User: The target is a PIN domain-containing protein from the DPANN group, possibly a single domain of it: MYFFDTYAIIELMKKNPNYERFGDFKIVTSVMNIGELYNIILREKGKAEADNWFGNFNFELVEISPEVMIKSVYFRYLNKNKNISSTDSVGYTLALKHNLKFLTVDKQFEKMSNVEFVK

The starting binder is an antibody Fv, with VH and VL each numbered sequentially: VH: EVKLEESGGGLVQPGGSMKLSCAASGFNFGIYWMDWVRQSPEKGLEWVAEIDHVLNGSAIHYAESVKGRFTVSRDDSKSSVYLQMNSLRAEDTGIYYCSGPRNRYWGQGTLVTVSA VL: QVVLTQSPGIMSASPGEKVTITCSASSSVDYMYWFQQKPGTSPKLWIYSTSYLASGVPARFRGSGSGTSYSLTISRMEAEDAATYYCQQKSPSSRTFGGGTKLEIK

Folding the sequences together gives this model.
Amino acid sequence: MYFFDTYAIIELMKKNPNYERFGDFKIVTSVMNIGELYNIILREKGKAEADNWFGNFNFELVEISPEVMIKSVYFRYLNKNKNISSTDSVGYTLALKHNLKFLTVDKQFEKMSNVEFVK
Amino acid sequence: EVKLEESGGGLVQPGGSMKLSCAASGFNFGIYWMDWVRQSPEKGLEWVAEIDHVLNGSAIHYAESVKGRFTVSRDDSKSSVYLQMNSLRAEDTGIYYCSGPRNRYWGQGTLVTVSA
Amino acid sequence: QVVLTQSPGIMSASPGEKVTITCSASSSVDYMYWFQQKPGTSPKLWIYSTSYLASGVPARFRGSGSGTSYSLTISRMEAEDAATYYCQQKSPSSRTFGGGTKLEIK
């Protein structure tokens, strides 16, 4: 079972062969990833297409509690020498909390525990 | 539960036309490509056409045997895929399935018979 | 376009026997997909991306191969495995199926 980061979802949508096997899983993610995904589609395709496309999309969302937020901030603090976004820090924290592997295209996570790095 | 249901098959004369429909439910239809695959005793399974989602440019691909005669389309608001078949030939006879996502799910098929 | 040749076209196996079905591609492909079909039913995805079993597929099934040579193996034939098996390749612009292998129980 996987927590999908935003770009993992995009690679699945682009039919990246390295992501084909992940299409058999529910797309588990967070509202922060939803916001990023919508923004990317909005910028590339415009509002009408983003709304139409997104209206047919059914994600399984995990909740971002204050505890998750605090832990993600501390994780980012411990890794301040890296360029890790808030969205990825929250996603990684959620993956750990829910015993999911963090599925990501970001090489910065490759050697971290509980990560499925696929480019 | 994922469901795919084909309809629109029947008997048609050579040179005729027919439109097949596939209604989908139970998955994120708008982020997956959909396929039409047909089956006959003579040829077994034969891929016919693919239609992708809008973020991949709504890319459409056809088997060589149907290019110029068949047109695939989709309506995301109805979670539906269509196959317009023109200039039908006897060799187009078979059971037509819609399939997706990633060929994980198949409908029950709809029979198309092209016979004089 | 890539032509897939399955061998054999028809075969029989006794319960417990090891079964191997081959799929040869006319040019190199990156992955092979396998479908099982029983009479009167729609095809089912059986093996994807060469070696991964689809959900619900018994562990006695195995997919392997690379380049132009791929196979589906059943370590111990069961009566329920009697079916027709099709290989498929997925290139960027086309999909092609093999001609199928009808596997019968003796």
């Amino acid at each position: 079972m996987y927590f999908f980061d935003t770009y993992a979802i995009i690679e699945l949508m682009k039919k990246n062969p390295n992501y084909e096997r992940f299409g058999d899983f529910k797309i588990v993610t967070s509202v922060m990833n939803i916001g990023e995904l919508y923004n990317i589609i909005l910028r590339e395709k415009g509002k009408a297409e983003a709304d139409n496309w997104f209206g047919n999309f059914n994600f399984e969302l995990v909740e971002i509690s204050p505890e998750v937020m605090i832990k993600s901030v501390y994780f980012r603090y411990l890794n301040k020498n890296k360029n890790i976004s808030s969205t990825d820090s929250v996603g990684y924290t959620l993956a750990l909390k829910h015993n999911l592997k963090f599925l990501t295209v970001d090489k910065q996570f490759e050697k971290m525990s509980n990560v499925e790095f696929v480019k | 539960e994922v469901k795919l249901e084909e309809s629109g098959g029947g008997l048609v004369q050579p040179g005729g036309s027919m439109k097949l429909s596939c209604a989908a439910s139970g998955f994120n239809f708008g982020i997956y490509w959909m396929d039409w695959v047909r089956q006959s005793p003579e040829k077994g399974l034969e891929w016919v056409a693919e239609i992708d989602h809008v973020l991949n440019g709504s890319a459409i691909h056809y088997a060589e045997s149907v290019k110029g005669r068949f047109t695939v389309s989709r309506d995301d608001s109805k979670s539906s895929v269509y196959l317009q078949m023109n200039s039908l030939r006897a060799e187009d006879t078979g059971i037509y399935y819609c399939s997706g996502p990633r060929n994980r799910y198949w409908g029950q098929g709809t029979l198309v018979t092209v016979s004089a | 376009q890539v032509v897939l040749t399955q061998s054999p076209g028809i075969m029989s196996a006794s319960p417990g026997e090891k079964v191997t079905i081959t799929c040869s591609a006319s040019s190199s492909v990156d992955y092979m997909y396998w479908f099982q079909q029983k009479p009167g039913t729609s095809p089912k995805l059986w093996i994807y991306s060469t070696s991964y079993l689809a959900s619900g597929v018994p562990a006695r099934f195995r997919g392997s191969g690379s380049g132009t040579s791929y196979s589906l193996t059943i370590s111990r034939m069961e009566a329920e495995d009697a079916a027709t098996y099709y290989c498929q390749q997925k290139s960027p612009s086309s999909r092609t199926f093999g001609g199928g292998t009808k596997l019968e129980i003796k």

What is the site like?

Expert: It is a mostly helical surface, mixing hydrophobic side chains with charged ones. The starting Fv, our first parent sequence, has no reliable modelled position on it. No binder here has been made or tested; all structures and binding effects are predictions.

User: The first trial is VH Asp52Thr in CDR-H2, where the aspartate has no established contacts. If I drop it, would I miss a better predicted binder?

Expert: No, drop it; predicted binding declines. The variant has no dependable pose either, so contacts cannot explain the result. The parent sequence stays.

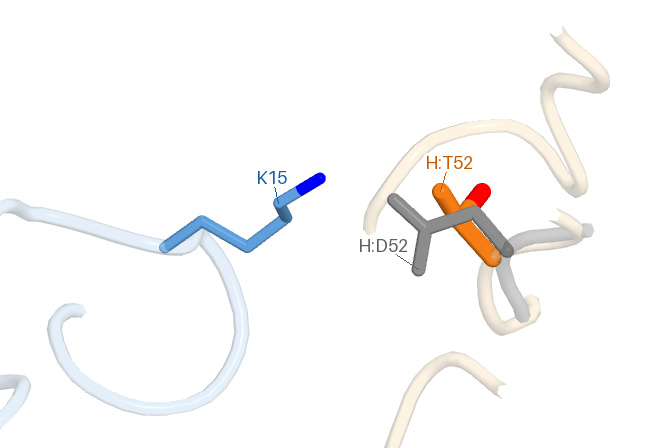
VH Asp52Thr near target Lys15, with the old side chain gray, the new one orange and target residues blue. Only one of the repeated predictions is pictured each time, with dashes for its possible hydrogen bonds; the discussion ignores those that don't recur across predictions.

User: VH Asn28 in CDR-H1 also has no known partner. Should Asn28Met count as a predicted gain of binding?

Expert: No, it loses binding in the model and is set aside. Methionine is longer and less polar than asparagine, but with the pose unresolved, neither property can be blamed.

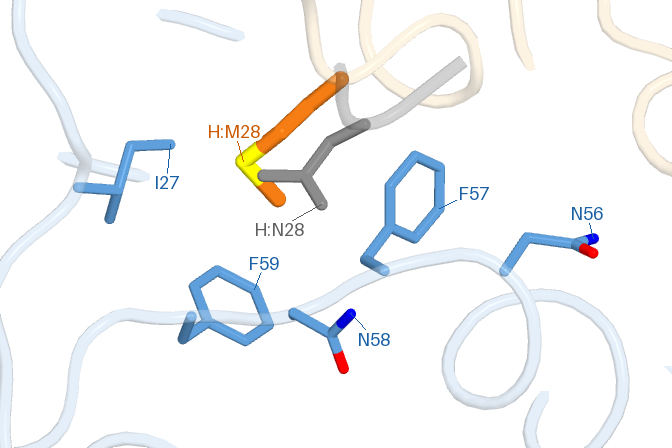
VH Asn28Met near target Ile27, Asn58 and Phe59.

User: Back at VH Asp52, still without defined contacts, is binding expected to be tighter or looser after Asp52Arg?

Expert: Looser, by prediction, and the Fv remains unplaced. Both removing and reversing the negative charge do harm, which suggests an acidic side chain is useful here. Asp52 stays.

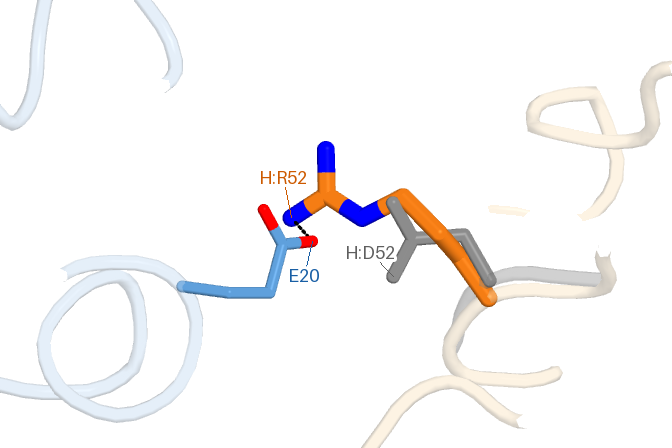
VH Asp52Arg near target Glu20, with the parent laid onto the variant's pose.

User: VH Leu55 in CDR-H2 has no assigned contacts. Statement: Leu55Phe would impair recognition of the target. True?

Expert: Not true; predicted recognition stays about steady. No clear pose emerges, but a larger hydrophobic side chain seems tolerated. With nothing gained, leucine remains.

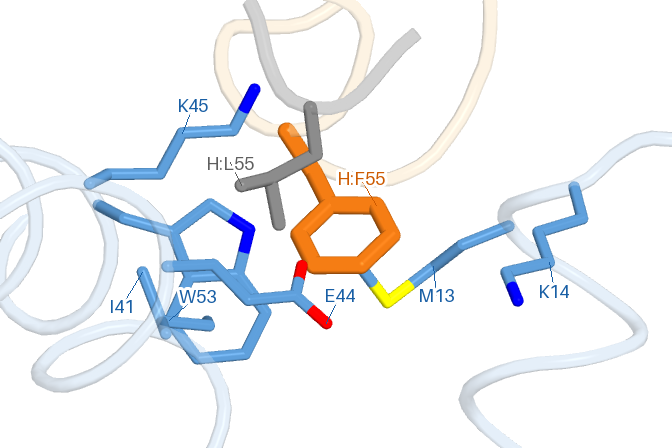
VH Leu55Phe near target Met13, Ile41 and Trp53.

User: Might VH Leu55His, replacing that same unplaced leucine, make this a weaker binder?

Expert: Yes, a weaker binder is predicted, again without a settled pose. Since phenylalanine is tolerated, histidine's polarity is a likelier problem than its ring. The parent sequence is unchanged.

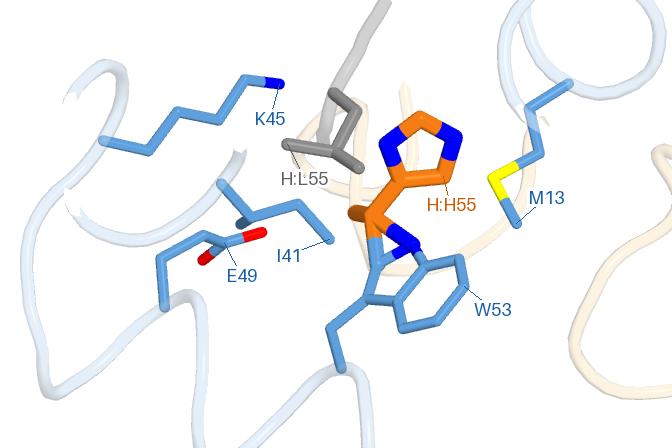
VH Leu55His near target Met13, Ile41 and Lys45.

User: VH Arg104 in CDR-H3 has no identified partner. Pick the word for Arg104Ser's predicted binding: stronger or weaker?

Expert: Weaker, in the prediction, so arginine stays. Serine gives up both reach and positive charge, though the placement is too uncertain to show which matters.

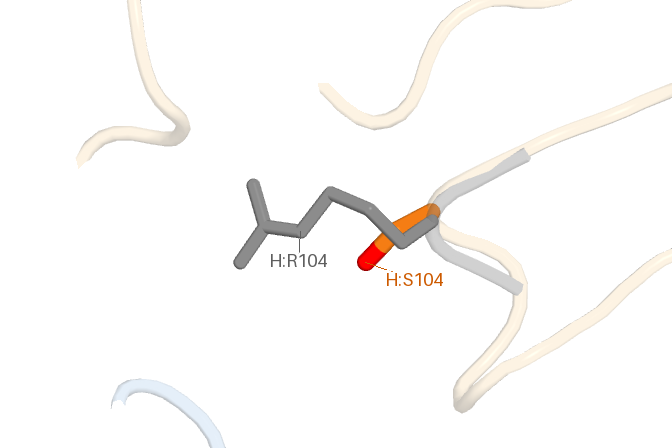
VH Arg104Ser with the parent laid onto the variant's pose and no target residue close enough to draw.

User: The next trial pairs VH Leu55Phe with VL Arg95Lys in CDR-L3; neither original residue has defined contacts. Would dropping it mean missing a better binder?

Expert: No, it is expected to bind about the same and is not carried forward. The pose is still undetermined. Leu55Phe alone is neutral, so exchanging one positive side chain for another apparently adds little.

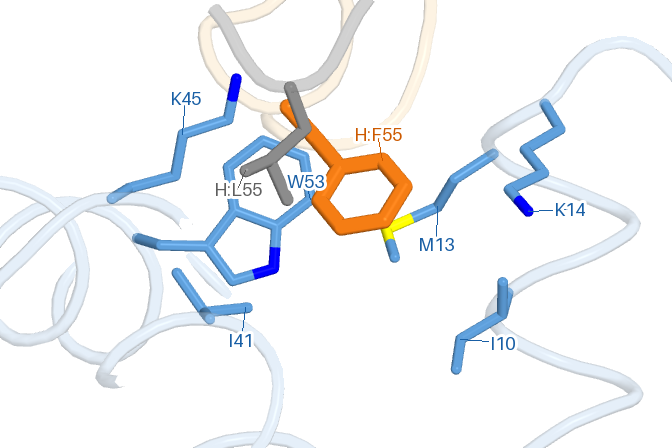
VH Leu55Phe in the double variant, near target Met13, Ile41 and Trp53.

User: What about VH Asn28Ala together with VH Tyr105Gly in CDR-H3, both at positions without known contacts? Is that a gain-of-binding variant?

Expert: Yes, it gains predicted binding and becomes the parent sequence. A credible pose appears, with VH Ala28 resting against target Phe59, while VH Gly105 makes no lasting target contact. Alanine may fit beside that ring better than asparagine or methionine, or losing the tyrosine may let CDR-H3 settle. The trial cannot separate the two.

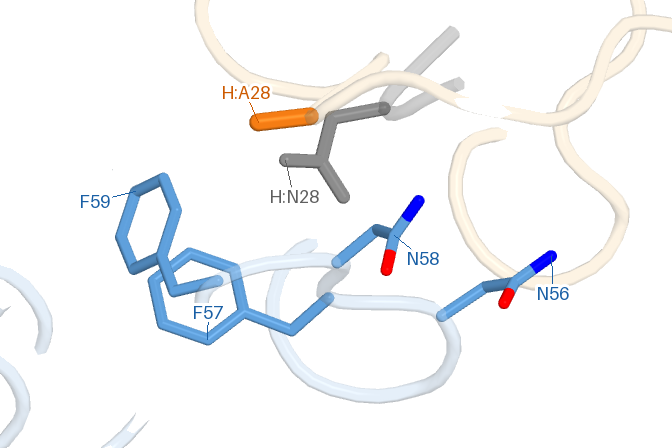
VH Asn28Ala near target Asn56, Asn58 and Phe59.

User: In this parent, VH Pro101 in CDR-H3 has no consistent target contact. Tighter or looser after Pro101Val?

Expert: Tighter, the model says, and the substitution is kept. Valine only grazes target Gly23, but its neighbor VH Arg102 shifts. That arginine trades hydrogen bonds to the backbone of target Glu20 and Gly23 for one to the backbone of target Leu12, and now packs against Leu12 and Glu20. VH Leu55 loses contact with target Ile40. Removing proline's rigid ring probably lets the loop seat itself better.

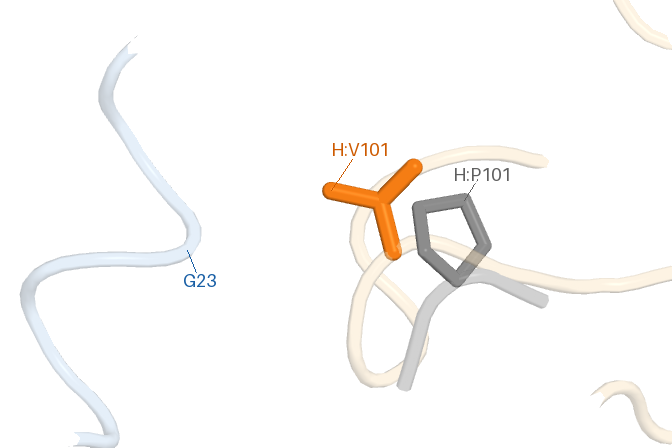
VH Pro101Val near target Gly23.

User: In CDR-H1, VH Phe27 hydrogen-bonds through its backbone to target Asn58, and VH Ala28 touches target Phe59. Statement: Phe27Asn with Ala28Leu would impair recognition. True?

Expert: True, predicted recognition is severely impaired, and the parent sequence stands. The Fv no longer has a reliable pose. The phenylalanine ring may support the loop's shape, or leucine may be too bulky at position 28, as methionine may be. Either substitution, or both, could be responsible.

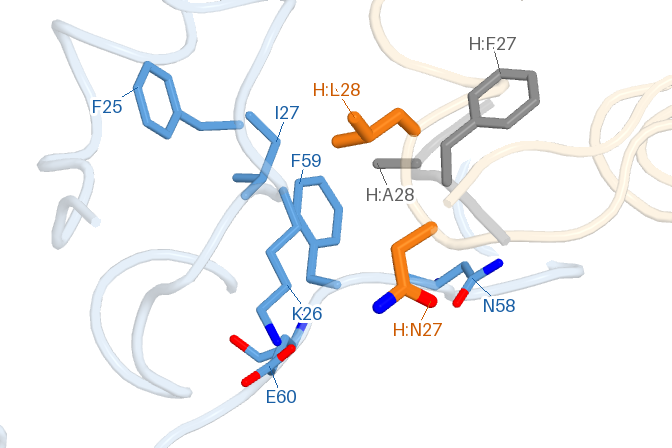
VH Phe27Asn and Ala28Leu near target Ile27, Asn58 and Phe59, with the variant laid onto the parent's pose.

User: VH Arg102 packs against target Leu12 and Glu20, hydrogen-bonds to the Leu12 backbone and forms a salt bridge with Glu20. Might Arg102Phe make a weaker binder?

Expert: Not weaker; it is predicted to be much stronger, and becomes the parent sequence. The ring lies against target Leu12, Glu20 and Gly23. VH Ile31 gains contact with Leu12, and VL Tyr33 both packs against and hydrogen-bonds to Glu20, although VH Arg104 loses its own salt bridge to Glu20. Exposed salt bridges often earn little because water competes for the charges. Covering this patch with a ring while VL satisfies the glutamate is probably the better arrangement.

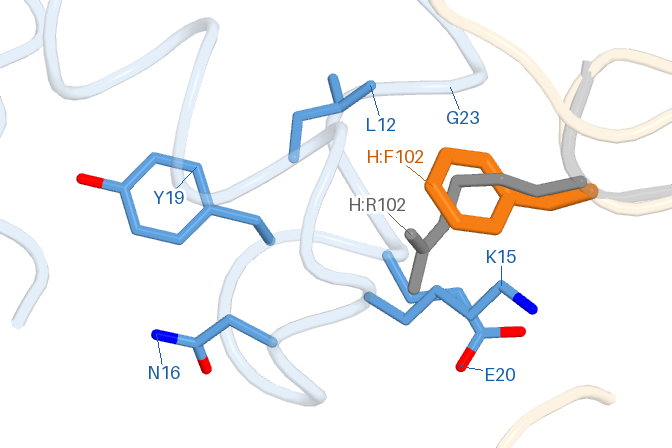
VH Arg102Phe near target Leu12, Glu20 and Gly23.

User: In CDR-H2, VH His53 packs against target Met13 and hydrogen-bonds to its backbone, while VH Gly57 just brushes target Lys45. Is His53Asn with Gly57Asp stronger or weaker?

Expert: Stronger, as modelled, and both substitutions carry forward. VH Asn53 preserves both interactions with Met13, and VH Asp57 forms a salt bridge with Lys45. Meanwhile, VH Glu50 loses its salt bridge to target Lys15, and VH Phe102 leaves target Gly23. The new charge pair is a plausible source of the gain, but neither substitution is tried alone.

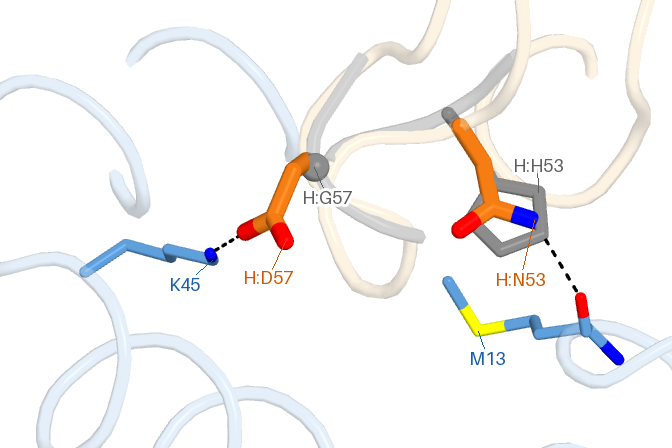
VH His53Asn and Gly57Asp near target Met13 and Lys45.

User: VH Phe102 now contacts target Leu12 and Glu20. If I drop the reversion Phe102Arg, would I miss a better binder?

Expert: No, drop it; computed binding declines. Arginine touches both residues and restores its hydrogen bond to the Leu12 backbone and its salt bridge with Glu20. Salt bridges also return from VH Glu50 to target Lys15 and from VH Arg104 to Glu20. However, VL Tyr33 and VL Ser49 lose their hydrogen bonds to Glu20. The extra charge pairs apparently cannot replace the ring and those VL contacts, so phenylalanine stays.

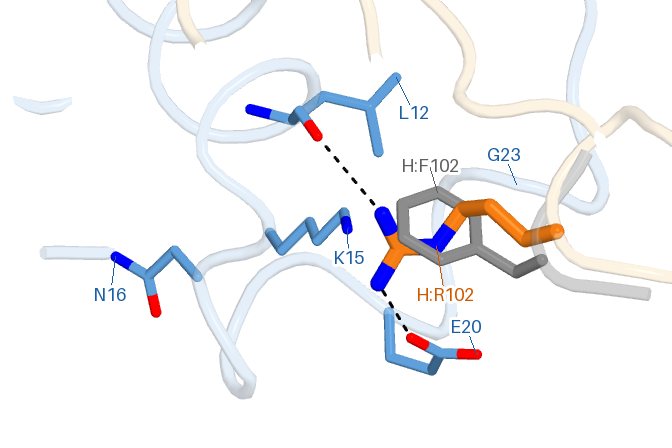
VH Phe102Arg near target Leu12, Lys15 and Glu20.

User: VH Val54 in CDR-H2 nestles against target Ile41, Lys45 and Trp53. Should Val54Trp be considered a gain-of-binding variant?

Expert: No, it suffers a large predicted loss, so valine is retained. Tryptophan keeps those partners and also reaches target Met13. But VH Leu55 loses target Ile41, and in the framework VH Asp76 loses target Trp53 and VH Ser77 loses its backbone hydrogen bond with target Asn52. The bulky ring probably props the surfaces apart.

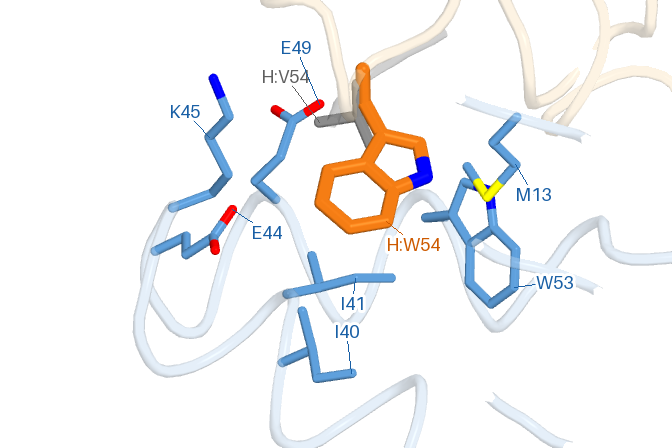
VH Val54Trp near target Met13, Ile41, Lys45 and Trp53.

User: Which design comes out best overall?

Expert: The one carrying VH Asn28Ala, His53Asn, Gly57Asp, Pro101Val, Arg102Phe and Tyr105Gly, with VL unchanged. It is predicted to bind far better than the starting Fv, through a well-defined interface.

Its sequence is: VH: EVKLEESGGGLVQPGGSMKLSCAASGFAFGIYWMDWVRQSPEKGLEWVAEIDNVLNDSAIHYAESVKGRFTVSRDDSKSSVYLQMNSLRAEDTGIYYCSGVFNRGWGQGTLVTVSA VL: QVVLTQSPGIMSASPGEKVTITCSASSSVDYMYWFQQKPGTSPKLWIYSTSYLASGVPARFRGSGSGTSYSLTISRMEAEDAATYYCQQKSPSSRTFGGGTKLEIK

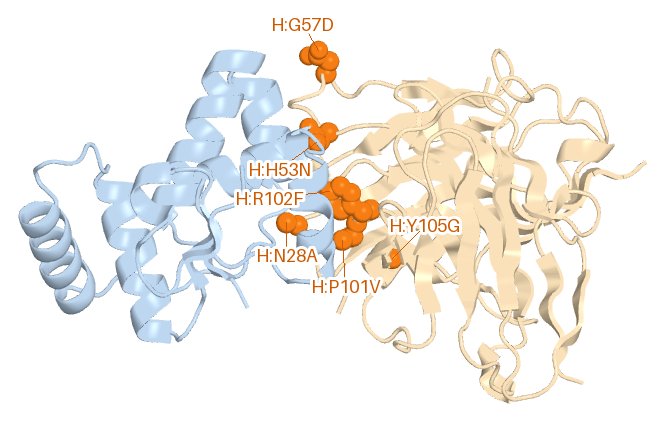
The whole final complex, with the target pale blue, the binder pale orange and side chains that differ from the start as orange spheres.

User: So what does this target want from a binder?

Expert: The predictions favor hydrophobic side chains sized to fit. VH Phe102 covers target Leu12 and Glu20, and VH Ile31 meets target Ile9, Leu12, Met13, Ile27 and Phe59. A compact VH Val54 and a nonpolar VH Leu55 sit against target Ile41. VH Ala28 beside target Phe59 also appears to suit the site, though it is never tried alone.

Around that core, the models favor matched polar partners. Acidic VH Asp52 and Asp57 pair with target Lys15 and Lys45, and basic VH Arg104 pairs with target Asp24. VL Tyr33 and Ser49 hydrogen-bond to target Glu20, VH Asn53 and Asn56 to the target Met13 backbone, and framework VH Ser77 and Ser79 to target Asn52 and Asn56.

In VH, the predictions argue against tryptophan at 54, histidine at 55, proline at 101, arginine at 102, losing the charge at 52 or 104, and combining asparagine at 27 with leucine at 28. A new contact seems worth having only when it leaves its neighbors well seated.